The target is an HU domain-containing protein from Bacteroidales.

Target sequence: MNKKELIRAISRELNPPMSQDKITLILDKAVEITKRTLATGEPVKWAGFGSFVLKDVPPRYYYSTKQKKYTTSKGSKRITFVPSRAK

Starting minibinder: MSEKKIIGDILFLILYELLKDEEDPDYEDIQSAFAALFEAMISSSDNPEAKRKARRYVREVLREIRKDDDDDDTEEVLEILKRAHGKIVDILF

Backbone model:
Amino acid sequence: MNKKELIRAISRELNPPMSQDKITLILDKAVEITKRTLATGEPVKWAGFGSFVLKDVPPRYYYSTKQKKYTTSKGSKRITFVPSRAK
Amino acid sequence: MSEKKIIGDILFLILYELLKDEEDPDYEDIQSAFAALFEAMISSSDNPEAKRKARRYVREVLREIRKDDDDDDTEEVLEILKRAHGKIVDILF
């Protein structure tokens, strides 16, 4: 399901239906605020499912199956998701 | 449509939008993030058989992605994961 299909489905399931433009704004703001919150280092929690987090990914020395040799990955901060149950 | 399905779809959308524009993507990190999201969706189900079937399917999808060349672009991996999300929803709901 793509973004437009999700927006249509949400609009149709609300009673009364909500305009697709309003739902688009809400979802776009959710993405924007999630990204901005993560940039400060604060996780974004969805109770019962898990959290979006920003984690530090250190440089790693690993075997590349494509290059058939050991290589070094670049260290960075990565957005990821951590489930609340599976720890 | 259940509330858990709608939340799962929203979480997939958020994670997809956060990762698709990343300047220095890493396939393993992308796979790990979506695997965690899929597990969260699966764990929300009360149906043991649906959970088992969905977990098996996720393992197969991730194994298939790992067999691809390092030349795979992020867009192709994300399309595979988008299709997988649809199938996981069908299994669970």

All structures and changes in binding described here were computed, not measured.

The first design combined I10→M and L19→F in the binder's first helix, and predicted affinity fell. M10 still lay against target L27 and W46, and F19 against target I79. However, binder D24 lost its salt bridge and backbone hydrogen bond to target R78, and binder A40 left target F81. The larger side chains may have shifted the fit, though neither could be blamed individually. Both were dropped.

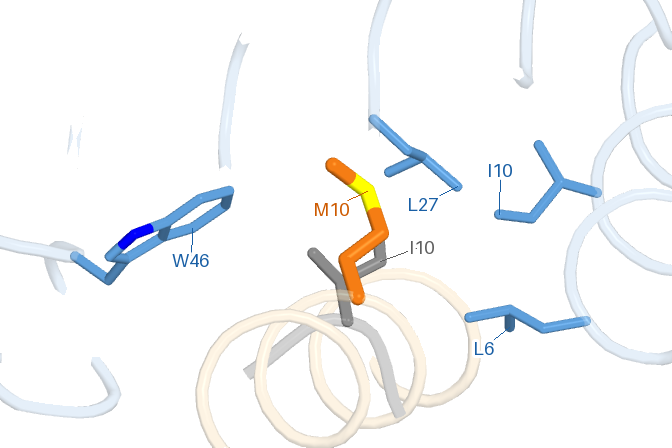
I10→M near target L6, I10, L27 and W46, with the old side chain gray, the new one orange and target residues blue. Dashes in these pictures mark polar contacts in a single prediction; a bond that most other predictions lack is treated as absent in the text.

A40→G, in the second helix, scored above the starting design. The alanine had rested on target F49 and F81, whereas glycine only grazed G48, F49 and P83. Binder E39 gained contact with target P83, although D24 lost its salt bridge to target R78. Removing the methyl group may have let the helix settle closer to the target. This became the best design so far.

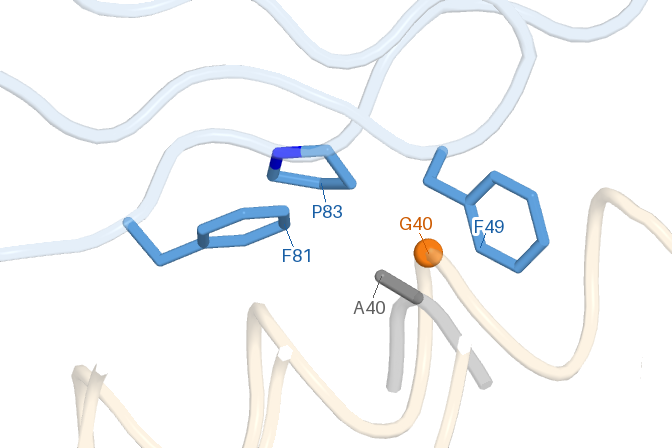
A40→G beside target F49, F81 and P83.

With D72→H, predicted affinity held steady. This loop aspartate had only brushed target T65 and K66, and histidine found no lasting partner, so the position probably contributed little. The mutation was not kept.

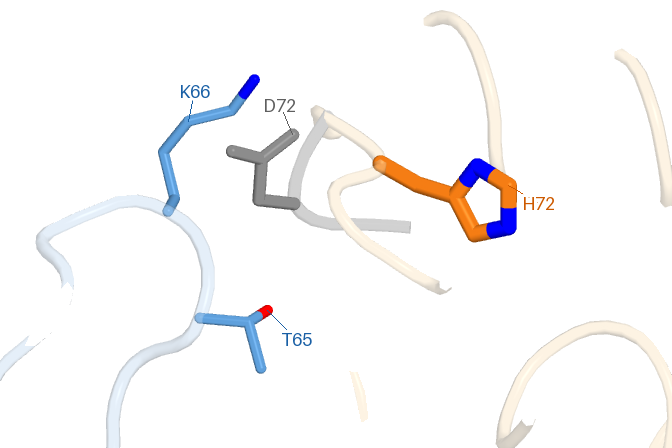
D72→H with target T65 and K66.

A design carrying L15→G and Y27→S scored below the best design so far and was discarded. In the first helix, L15 had leaned on target F52, which glycine could hardly reach. In the second, Y27 had made only faint contact with target K66, and serine made no steady contact. Binder L11 and I14 picked up new hydrophobic partners, but K4 left target F49 and I14 left target T34.

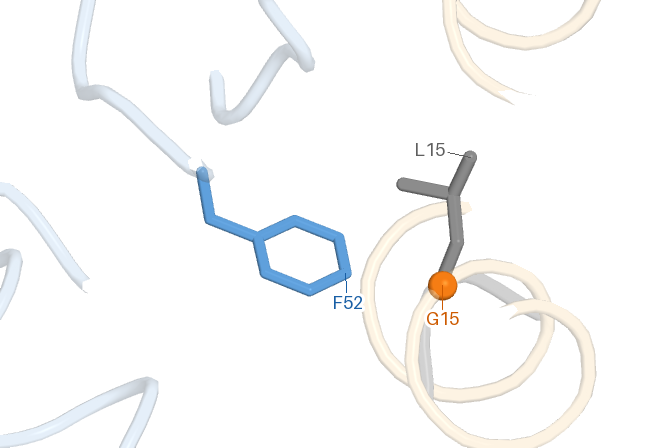
L15→G next to target F52.

Predicted affinity fell sharply with L15→G alone, so L15 stayed. The same rearrangement appeared, and binder D29 also lost a salt bridge to target K55. Leucine probably mattered both for covering the target's F52 ring and for stabilizing its own helix. The contacts did not clearly explain why the fall was smaller alongside Y27→S.

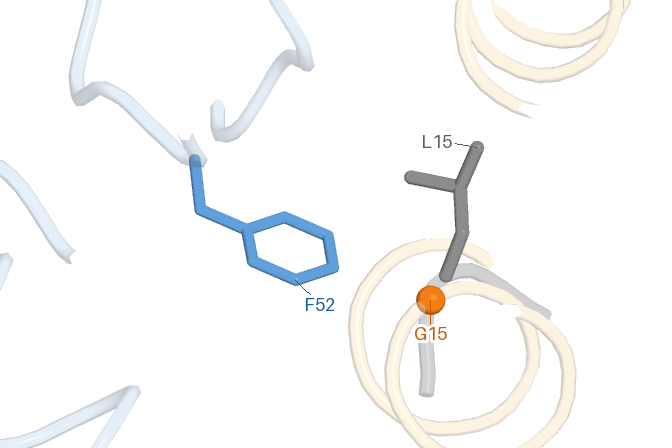
L15→G as a single mutation, with target F52.

E17→P together with D26→R scored far below the best design so far. Proline gave up E17's contact with target V31 and probably disturbed the first helix, since it cannot donate a backbone hydrogen bond. In the following loop, D26 had formed a salt bridge with target R60. Arginine reached target V57 and hydrogen-bonded to the backbone of P58, but put positive charge close to R60 and R78. Either mutation could have caused the fall, and neither was retained.

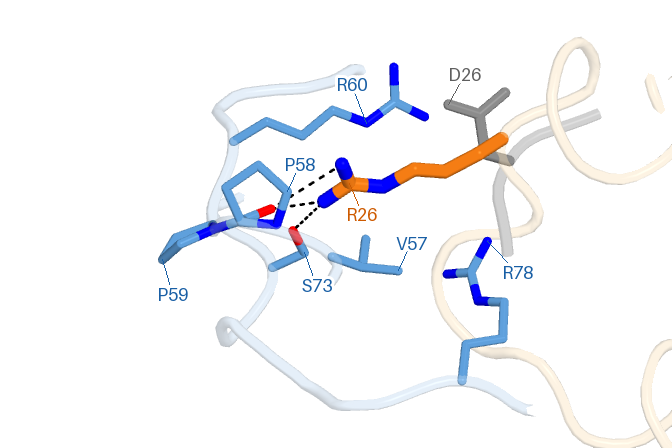
D26→R among target V57, P58, P59, R60, S73 and R78, with the old binder overlaid on the new pose.

Predicted affinity rose with A36→G and D71→Y, making this the best design so far. A36, one helical turn from G40, had sat against target F81 and P83, which glycine only skimmed. In a loop, Y71 lightly touched target T65, where aspartate had had no stable partner. Binder L11 now reached target F81, and D29 traded its salt bridge with target K55 for contact with V57. A flatter second helix may have allowed a closer fit, but the two mutations were not tested separately.

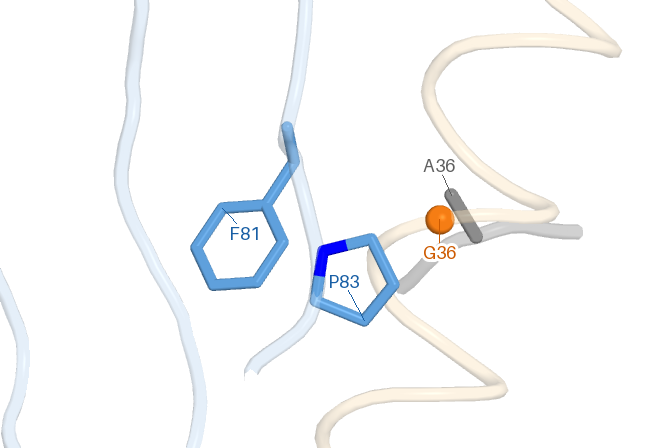
A36→G facing target F81 and P83.

D24→G left predicted affinity about level and was not adopted. The loop lost its backbone hydrogen bond to target R78, while neighboring binder P25 came to rest against that arginine, perhaps making up the difference.

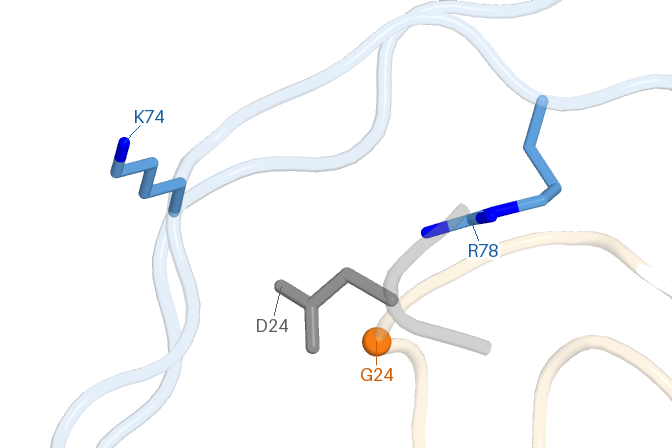
D24→G near target K74 and R78.

The first-helix pair G8→A and L19→W scored on a par with the best design so far. Alanine, like glycine, scarcely met target F49. Tryptophan kept the contact with target I79, added R78 and hydrogen-bonded to the I79 backbone. Those gains may have been offset as binder I10 lost target I10 and binder L18 lost target F52. Both mutations were set aside.

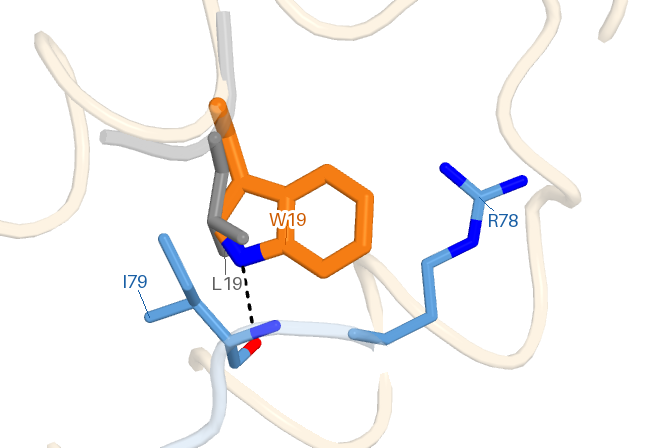
L19→W against target R78 and I79.

L11→F with L37→T brought a steep fall in predicted affinity and was rejected. No reliable bound structure emerged, so new contacts could not be read. L11, in the first helix, had nestled among target W46, F49, F52 and F81, while L37, in the second, also met F81. Phenylalanine may have crowded this aromatic cluster, or the smaller, polar threonine may have covered it poorly.

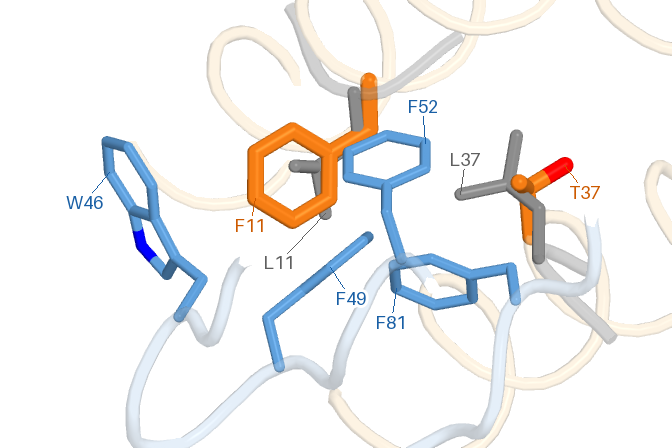
The sites of L11→F and L37→T, with target W46, F49, F52 and F81.

The loop mutations S2→N and D24→W made no clear difference to predicted affinity and were not kept. Neither residue at position 2 engaged the target consistently. W24 lay against target R78 in place of the backbone hydrogen bond, and binder P25 gained target Y62 and S73, while D29 lost its packing against R78. With glycine also tolerated, position 24 appeared permissive.

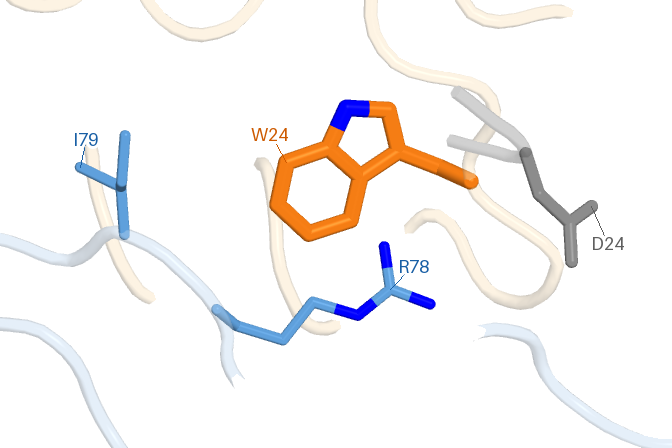
D24→W by target R78 and I79, with the old binder overlaid on the new pose.

I6→V plus E39→Y scored about even with the best design so far, which stayed unchanged. Shortening position 6 in the first helix removed a marginal contact with target I10. In the second helix, tyrosine met target P83 just as glutamate had. Binder M41 gained target F49 and D29 lost target V57, suggesting an even trade.

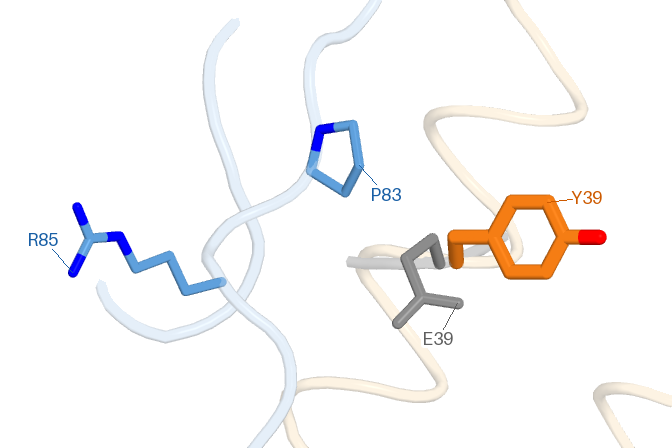
E39→Y alongside target P83 and R85.

L13→F and K82→R raised predicted affinity, and both were carried forward. In the first helix, phenylalanine kept leucine's contacts with target K3, L6 and L27 and added V31. In the fourth, arginine grazed target M1 and N2, where lysine had grazed only M1. Binder D9 lost target L6, and D29 lost target V57. Fuller coverage of the target's hydrophobic helical surface by the ring was a plausible cause, although R82 could have contributed.

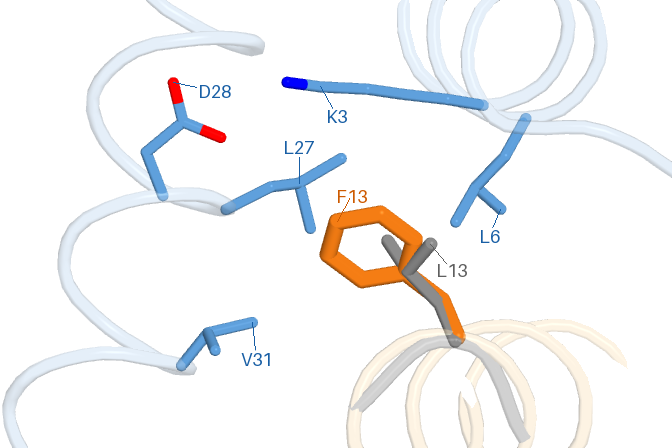
L13→F amid target K3, L6, L27, D28 and V31.

Predicted affinity hardly moved with I7→V, which was not retained. Valine in the first helix still reached target W46 and F49, so isoleucine's extra carbon seemed dispensable.

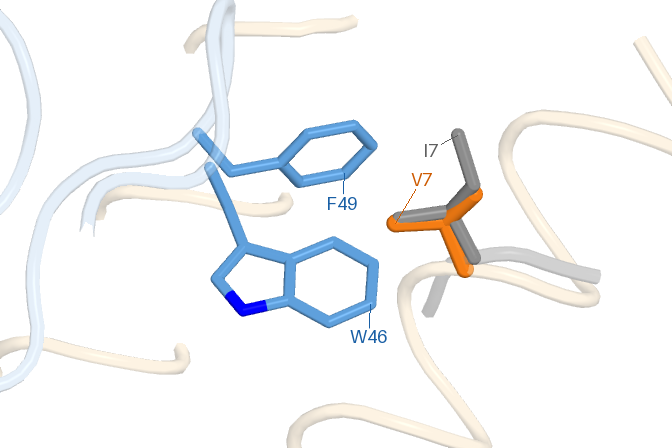
I7→V beside target W46 and F49.

The design with L11→E and L37→A scored far below the best design so far and was abandoned. It yielded no trustworthy bound structure. Glutamate would put a charge among target W46, F49, F52 and F81, and alanine would leave a gap beside F81. Both leucines had again changed together, so their separate importance remained unknown.

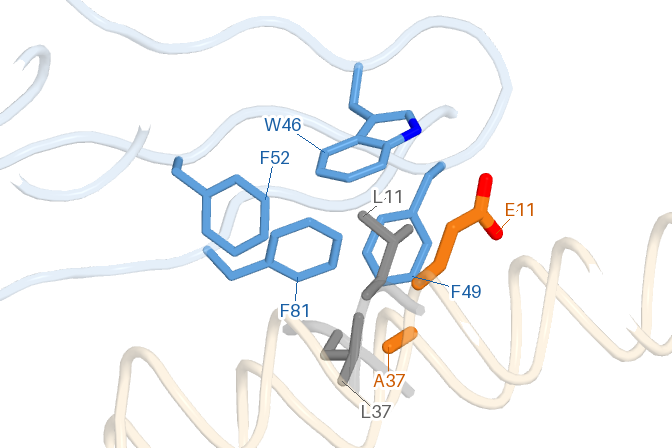
The sites of L11→E and L37→A, with target W46, F49, F52 and F81.

P25→G with E39→F left predicted affinity essentially unchanged, and neither was adopted. Loop position 25 stayed in slight contact with target R78, and F39 lay against target P83 as glutamate had. Binder M41 gained target F49, and binder S43 hydrogen-bonded to the backbone of target S84. The contacts did not explain why these additions brought no benefit.

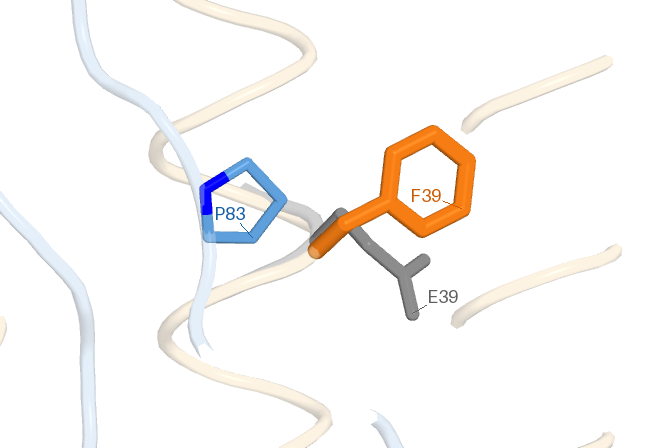
E39→F next to target P83.

The best design overall carried L13→F, A36→G, A40→G, D71→Y and K82→R. It scored far above the starting design, and its interface was predicted with confidence.

Final sequence: MSEKKIIGDILFFILYELLKDEEDPDYEDIQSAFAGLFEGMISSSDNPEAKRKARRYVREVLREIRKDDDYDDTEEVLEILRRAHGKIVDILF

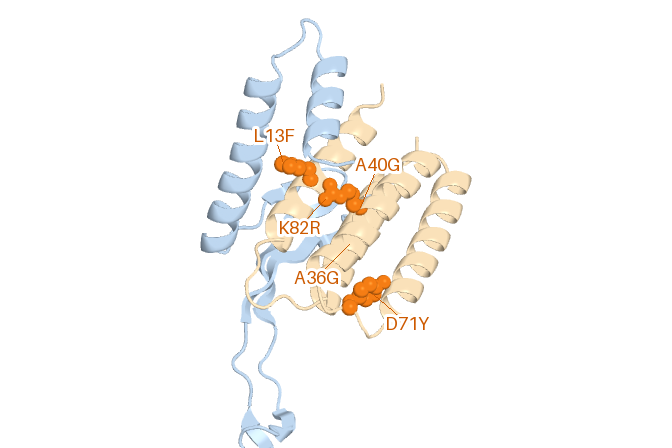
The final complex, with the target pale blue, the binder pale orange and side chains that differ from the start as orange spheres.

For this target, the predictions favor a hydrophobic first helix covering the aromatic cluster of W46, F49, F52 and F81. That means leucine at binder positions 11 and 15, isoleucine at 14 and isoleucine or valine at 7, backed by L37 from the second helix. Binder L18 and L19 extend this surface to target I79, while a large hydrophobic residue at 13, phenylalanine in the best design, covers target L6, L27 and V31.

Where the second helix passes target F49, F81 and P83, the predictions favor glycine at 40 and, less certainly, at 36. Acidic residues suit the target's nearby arginines, with binder E22 and D29 both pairing with R78 in the final model. Positions 24, 39 and 72 appear tolerant. The predictions argue against glycine at 15, against replacing the leucines at 11 and 37 together, and against combining proline at 17 with a positive charge at 26.